# Side-chain preferences of a minibinder against a DUF4304 protein

A loop tryptophan, contacted by two helices of the binder, was the most distinctive residue of the site on the target, a DUF4304 domain-containing protein from Bacillales. All structures and outcomes described here were computed rather than measured, and real binding may differ.

Target sequence: MSLEREAMIVSLKNVVIPALREKGFKGSFPHFYRKTEERADLLMFQFSLWGGVVYIEISKCPPEGFTSISGEFRPPNKMKVYNIGNPSYGWHRHRLGGHDKVMFEFNEDTTNEVALQIKESMKEAEEWWESYPNWWK

Starting 67-residue minibinder: MLEDFIKDQNIENAPKEDAVLVFASFIDNGLREIALKAKRGEINEKQVLEMLQDLVEDYEEFKKKYQ

This is the structural model for those sequences.
Amino acid sequence: MSLEREAMIVSLKNVVIPALREKGFKGSFPHFYRKTEERADLLMFQFSLWGGVVYIEISKCPPEGFTSISGEFRPPNKMKVYNIGNPSYGWHRHRLGGHDKVMFEFNEDTTNEVALQIKESMKEAEEWWESYPNWWK
Amino acid sequence: MLEDFIKDQNIENAPKEDAVLVFASFIDNGLREIALKAKRGEINEKQVLEMLQDLVEDYEEFKKKYQ
Repeated sequence: MSLEREAMIVSLKNVVIPALREKGFKGSFPHFYRKTEERADLLMFQFSLWGGVVYIEISKCPPEGFTSISGEFRPPNKMKVYNIGNPSYGWHRHRLGGHDKVMFEFNEDTTNEVALQIKESMKEAEEWWESYPNWWK
Repeated sequence: MLEDFIKDQNIENAPKEDAVLVFASFIDNGLREIALKAKRGEINEKQVLEMLQDLVEDYEEFKKKYQ
């Protein structure tokens, strides 16, 4: 594990995760969920193969959970972003960072600044959770 | 790199279905990163090929690990 990647994880845990907790999210890095009466909101962190980039992806599912293709029922606390949608097309899944900024770039000196940018992108996430159609209805 | 991914996603002991699905997301993100950086002029043709080879190597290693 590189020093810059470890520093980025520390910054996420210090800056972003507390903000997620304040918004009602549960779970542990890198997967988080928030259940409401209408839906379960899902969030995932994923690092680039080449380092210096972190992706934040979001999705949502039925508030009671979802039954996978294999037939396994999963309550919201067992659901992950990658269980929803098609990774090739991004259907029912959204990557944070706006139109041309689909990735957050960092180095060992910028991890806190990038974590603050990720925290600010939660506005984009809330807008997506509210506006994207609930695909199960 | 694959080892970090496996640790980060906590999939060492996960059901094979989950490991495959999250790995597909990993490959998708890698391909998009290459495409975006190439479009921005941040990487040249040689670097694109090297990065594609990196993805192929991780894909082959993943297949061996999760057969």

The binder's second helix ran from target Tyr82, across Gln46 and Tyr55, to Met103. Its third helix met target Leu49 and the tryptophan, Trp50, while its first reached target Arg5. Each trial changed binder residues in the incumbent, the best design so far, and changes were carried forward only where stated.

## The central helix and its flanking loops

The first trial made Arg32→Leu in the second helix, where the arginine lay against target Arg95, a like charge. The change was predicted to stabilize the complex and was carried forward. Leucine kept the contact with Arg95 and added target Val102, suggesting that nonpolar packing had replaced a repulsion.

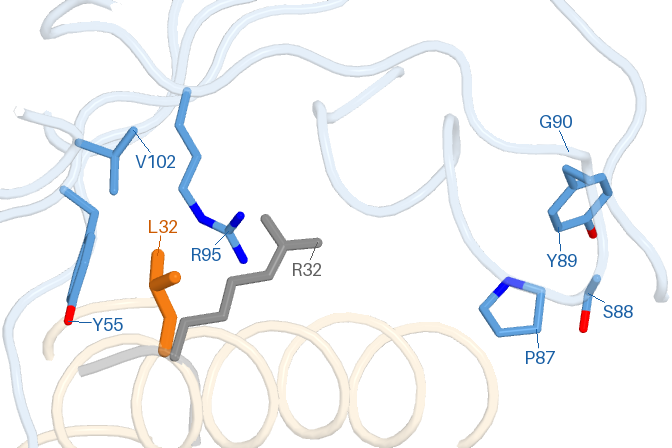
Arg32→Leu, with the old side chain in gray, the new in orange, and target residues including Arg95 and Val102 in blue. In every panel, a dashed line is a polar contact in that particular model; the text follows the consensus of the predictions, so the two can differ.

Asn10→Ala + Val22→Ala altered a loop residue with no steady partner and a second-helix residue resting on target Tyr82. Predicted binding was stronger, and both changes entered the incumbent. Ala10 grazed target Pro30, and Ala22 still met Tyr82. Binder Gln9 exchanged a hydrogen bond to target His31 for one to Gln46, while binder Asp18 lost its hydrogen bond to Tyr82. A smaller residue 22 may have let the helix settle, but neither change was tested alone.

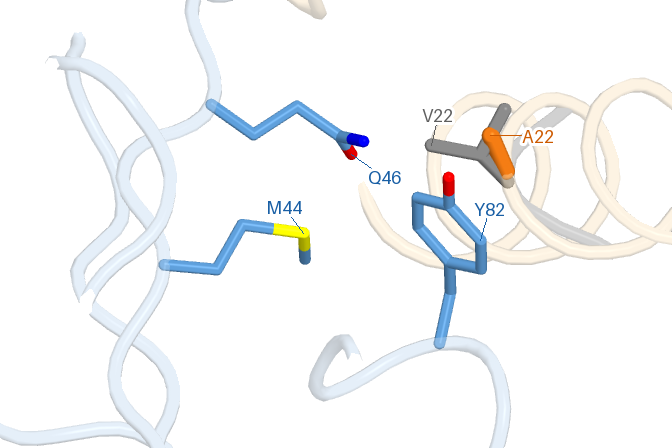
Val22→Ala beside target Met44, Gln46 and Tyr82.

Glu33→Asp shortened a second-helix side chain that hydrogen-bonded to target Ser48 and Tyr55 and lay against Trp50 and Met103. The modelled interaction became weaker. Aspartate gained a salt bridge to target Arg95 but lost Ser48 and Trp50, and binder Ser25 and Phe26 also lost hydrogen bonds. Glutamate's reach therefore seemed to matter beyond its charge.

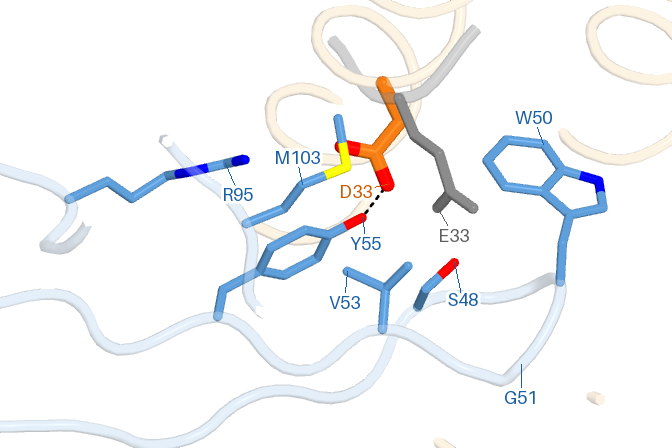
Glu33→Asp among target Ser48, Trp50, Tyr55, Arg95 and Met103.

In the loop after the helix, Glu42→Asp shortened an acid lying near target Glu105. Predicted binding was essentially unchanged. Aspartate remained close to the same negative charge, so any repulsion probably persisted.

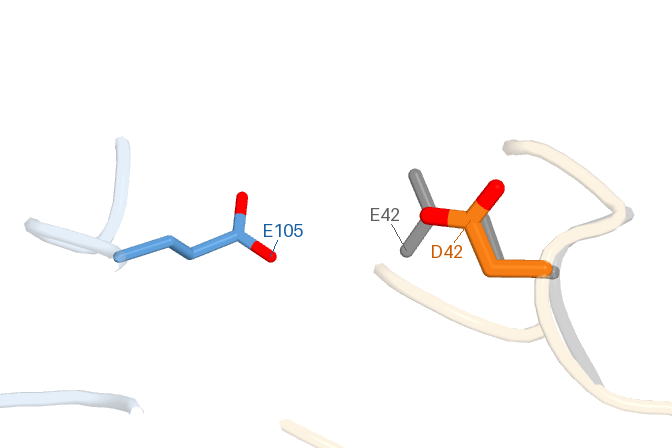
Glu42→Asp near target Glu105.

Ile34→Leu moved the branch point of a second-helix side chain that leaned on target Trp50. The variant was level with the incumbent by the score. Leucine made no lasting target contact, which implied that this part of the packing around Trp50 was dispensable.

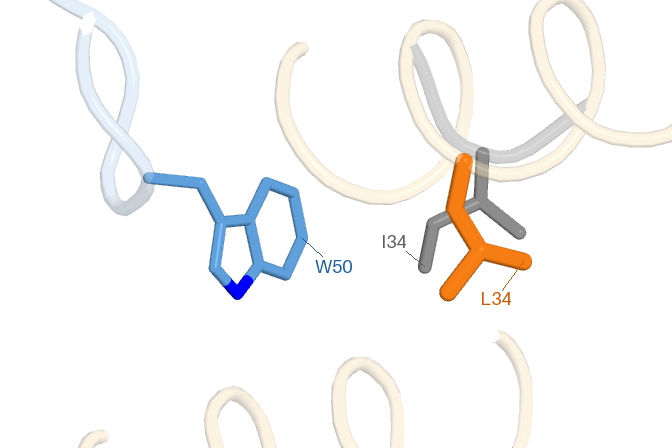
Ile34→Leu beside target Trp50.

Ala22→Ile + Glu42→Ser enlarged the residue on target Tyr82 and removed the acid near target Glu105. The pair was predicted to destabilize the complex severely. Ile22 contacted target Met44 as well as Tyr82, and Ser42 had no steady partner. Binder Gln9 and Phe26 lost their hydrogen bonds to target Gln46, and binder Ile11 left Tyr82. Crowding at position 22 would fit the earlier alanine result, although a contribution from the serine could not be excluded.

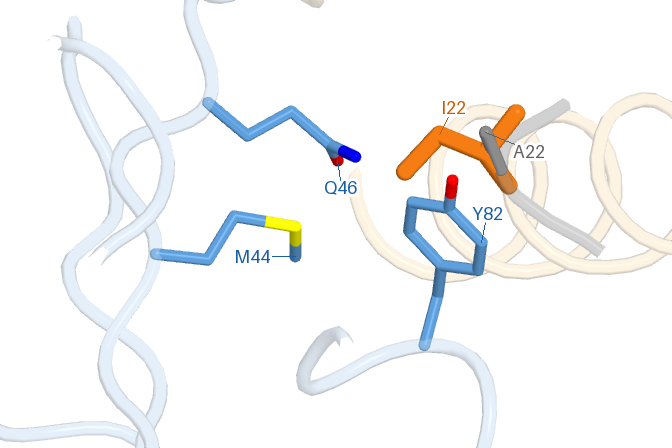
Ala22→Ile with target Met44, Gln46 and Tyr82.

## The outer helices at target Gln46 and Leu49

Gln9→Thr replaced a first-helix residue that hydrogen-bonded to target Gln46 and the Phe45 backbone and, through its own backbone, to target His31. The modelled interaction held about steady. Threonine retained only the His31 bond, but binder Glu17, Asp18 and Ala22 formed new hydrogen bonds to the target, which may have compensated.

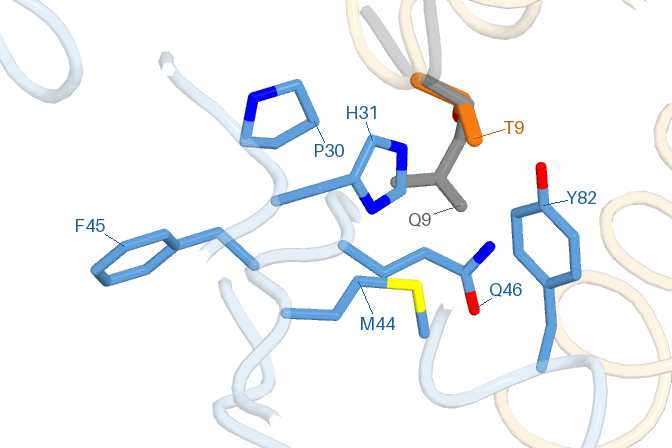
Gln9→Thr near target His31, Phe45 and Gln46.

On the third helix, Asp58→Ile replaced a carboxylate lying against target Leu49. This variant was superior by the score and became the incumbent. Isoleucine contacted the same leucine, while binder Asp18 lost a hydrogen bond to target Asn83. The likely benefit was that a charged group no longer had to give up water beside a hydrophobic side chain.

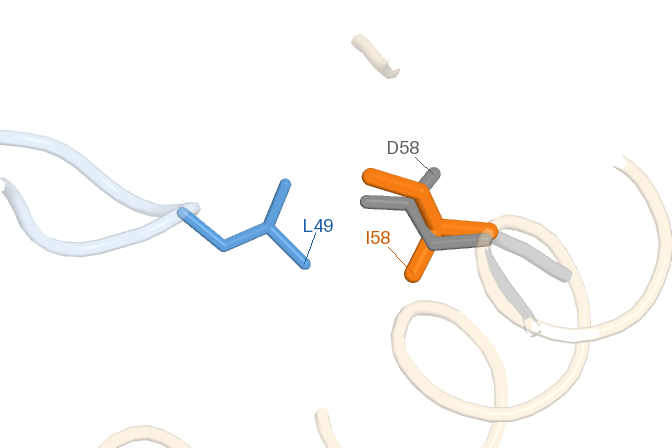
Asp58→Ile beside target Leu49.

Gln9→Tyr put an aromatic ring in place of the amide that bonded to target Phe45 and Gln46. It was predicted to impair binding. Tyrosine lay against target Met44, Gln46 and Tyr82 but kept only the backbone bond to His31, and binder Phe26 lost its hold on Gln46. Since threonine had shed the same amide bonds without penalty, the ring's bulk was the likelier cause.

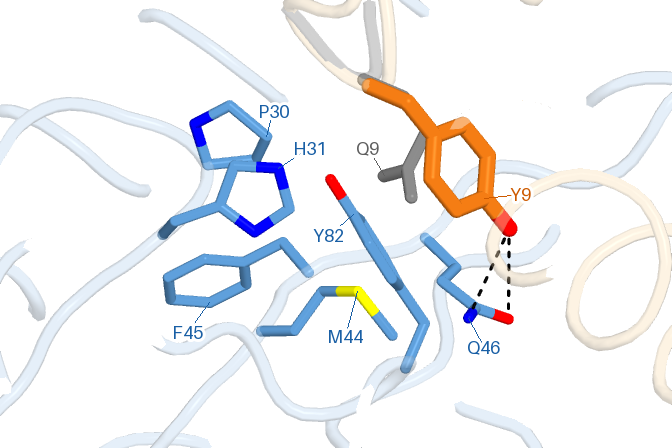
Gln9→Tyr among target Met44, Phe45, Gln46 and Tyr82.

## Around target Arg5 and the Leu49 loop

Asp8→Asn + Ile58→Val neutralized a first-helix residue salt-bridged to target Arg5 and trimmed the side chain on target Leu49. Predicted binding stayed much the same. Asn8 only brushed Arg5 and nearby residues, and Val58 scarcely reached Leu49. Unless the changes offset each other, neither the bridge nor close packing at position 58 appeared essential.

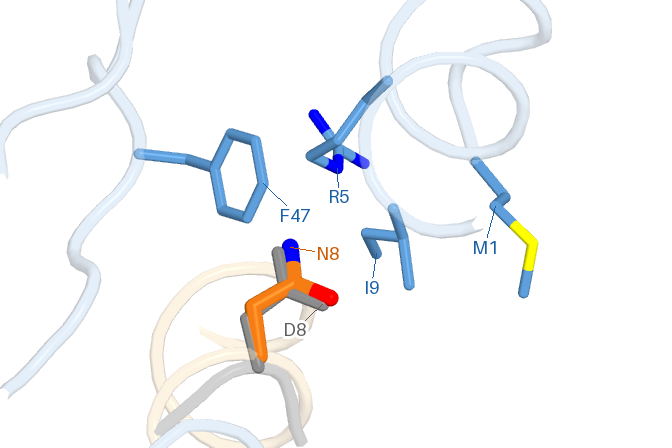
Asp8→Asn with target Met1, Arg5, Ile9 and Phe47.

Asp8→Gln + Phe26→Tyr again replaced that partner of Arg5, and added a hydroxyl to a second-helix ring resting on target Gln46 and Leu49. The score did not distinguish the variant from the incumbent. Gln8 lay against target Phe47 and bonded to its backbone. Tyr26 kept the ring's packing but lost the backbone bond to Gln46, and binder Ile58 left Leu49. These gains and losses may have balanced.

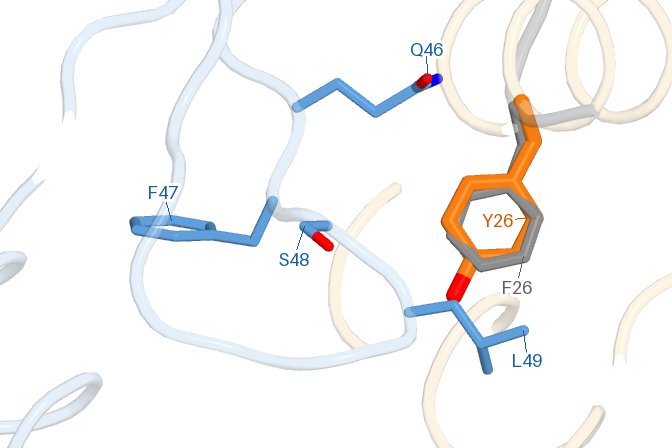
Phe26→Tyr beside target Gln46, Phe47, Ser48 and Leu49.

Asp8→Gly removed the side chain paired with target Arg5 altogether. The predicted stability of the complex was about the same. Glycine made only glancing contact with target Arg5 and Pro30, more direct evidence that this salt bridge contributed little, perhaps because binder Asp4 also paired with Arg5.

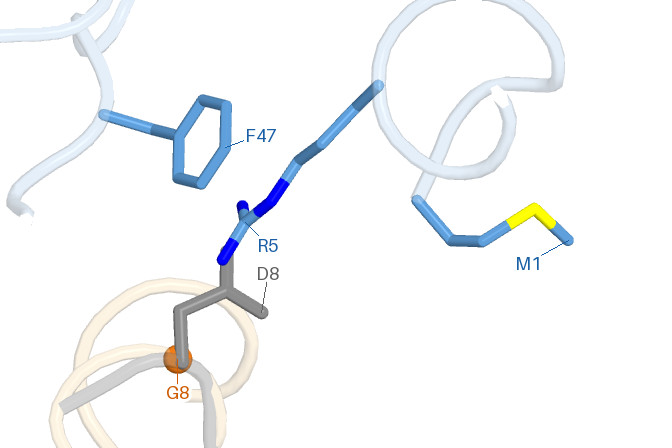
Asp8→Gly near target Met1, Arg5 and Phe47.

Phe5→Lys introduced a charge at a first-helix position that only skimmed target Gln46. The modelled interaction became far weaker. Lysine contacted target Leu49 and bonded to its backbone, but binder Gln9 lost its hydrogen bonds to target His31, Phe45 and Gln46. The phenylalanine may have held the first helix in place through hydrophobic packing, a role that its slight target contact would not reveal.

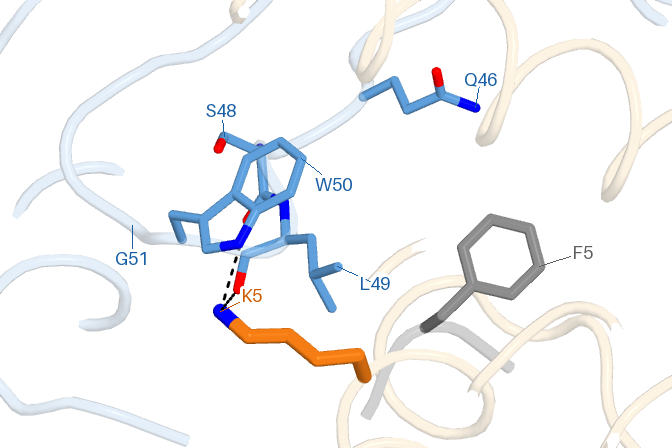
Phe5→Lys with target Gln46, Leu49 and Trp50.

## Across the site from target Met103 to Arg74

Lys37→Leu changed a second-helix residue that lay on target Met103. It was predicted neither to improve nor to impair binding. Leucine preserved the contact, suggesting that lysine's hydrocarbon stem had already supplied what the methionine needed.

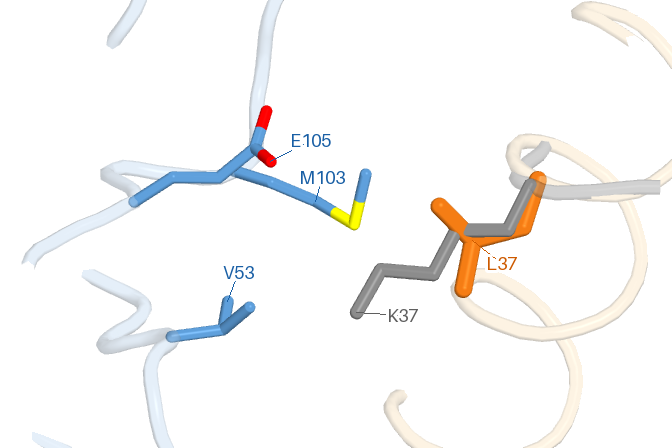
Lys37→Leu near target Val53, Met103 and Glu105.

Phe26→His placed a smaller, more polar ring where phenylalanine met target Gln46 and Leu49. Predicted binding was comparable to the incumbent's. Histidine kept the Leu49 contact and the backbone bond to Gln46, while binder Phe5 took over the packing against Gln46, possibly making up the difference.

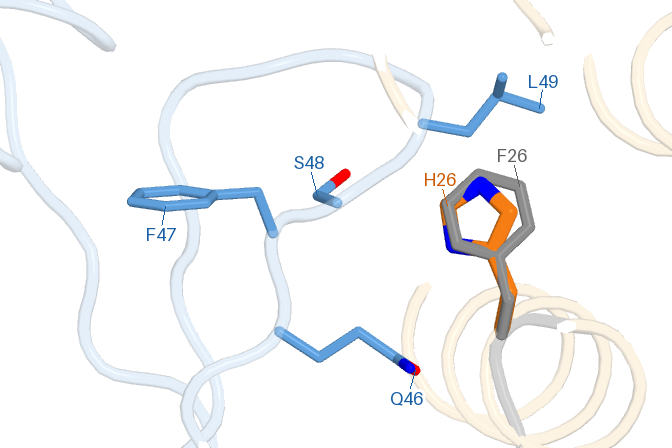
Phe26→His beside target Gln46 and Leu49.

Asp8→Ala substituted a helix-favoring residue for the acid bridged to target Arg5. The modelled interaction was about as strong as before. Alanine lightly touched target Arg5 and Pro30, and binder Asp4 gained a hydrogen bond to the target Met1 backbone. As with the other replacements here, the charge seemed unnecessary.

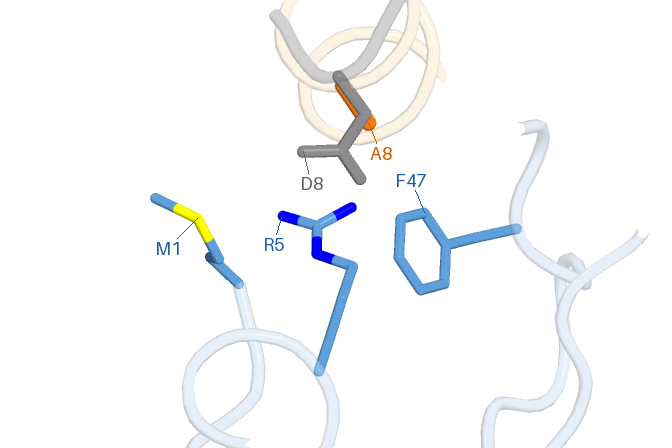
Asp8→Ala with target Met1, Arg5 and Phe47.

Early in the second helix, Asp18→Ile replaced an acid that formed a salt bridge with target Arg74 and rested on Tyr82. The variant was inferior by the score. Isoleucine touched both residues but could not pair with the arginine's charge, and hydrogen bonds from binder Gln9 to target Gln46 and binder Glu17 to target Ser68 disappeared. Nonpolar contact apparently could not replace this ion pair.

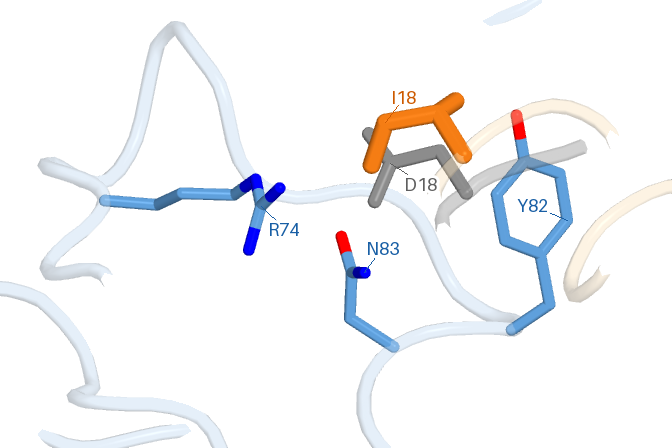
Asp18→Ile among target Arg74, Tyr82 and Asn83.

## The interface as a whole

The best design carried Asn10→Ala + Val22→Ala + Arg32→Leu + Asp58→Ile. Its predicted binding was far stronger than that of the start, and its interface was modelled with confidence.

Final sequence: MLEDFIKDQAIENAPKEDAVLAFASFIDNGLLEIALKAKRGEINEKQVLEMLQDLVEIYEEFKKKYQ

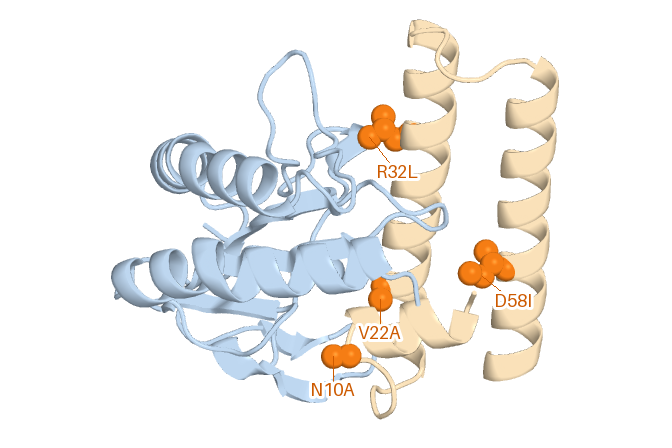
The final complex, with the target in pale blue, the binder in pale orange and side chains differing from the start as orange spheres.

The predictions favored nonpolar binder residues in place of poorly matched charges: leucine at 32 against target Arg95 and Val102, and isoleucine or possibly valine at 58 beside target Leu49. They also favored aspartate at 18 for target Arg74, the full length of glutamate at 33 for target Ser48 and Trp50, and phenylalanine over lysine at 5. Alanine appeared best at 22 against target Tyr82, though only paired changes supported this.

Binder Asn29 hydrogen-bonded to target Gln46, Glu57 and Arg95, and binder Met51, Asp54 and Leu55 gathered around target Trp50, but these positions were never varied. Binder positions 8, 26, 34 and 37 tolerated the replacements tried. The predictions argued against a large ring at 9, a positive charge at 5 or 32, a shortened acid at 33, a hydrophobic residue at 18 and probably bulk at 22. Several disfavored variants gained local contacts while disturbing the hydrogen bonds around target Gln46, so the preferred side chain was generally one that suited its own partner and left its neighbors in place.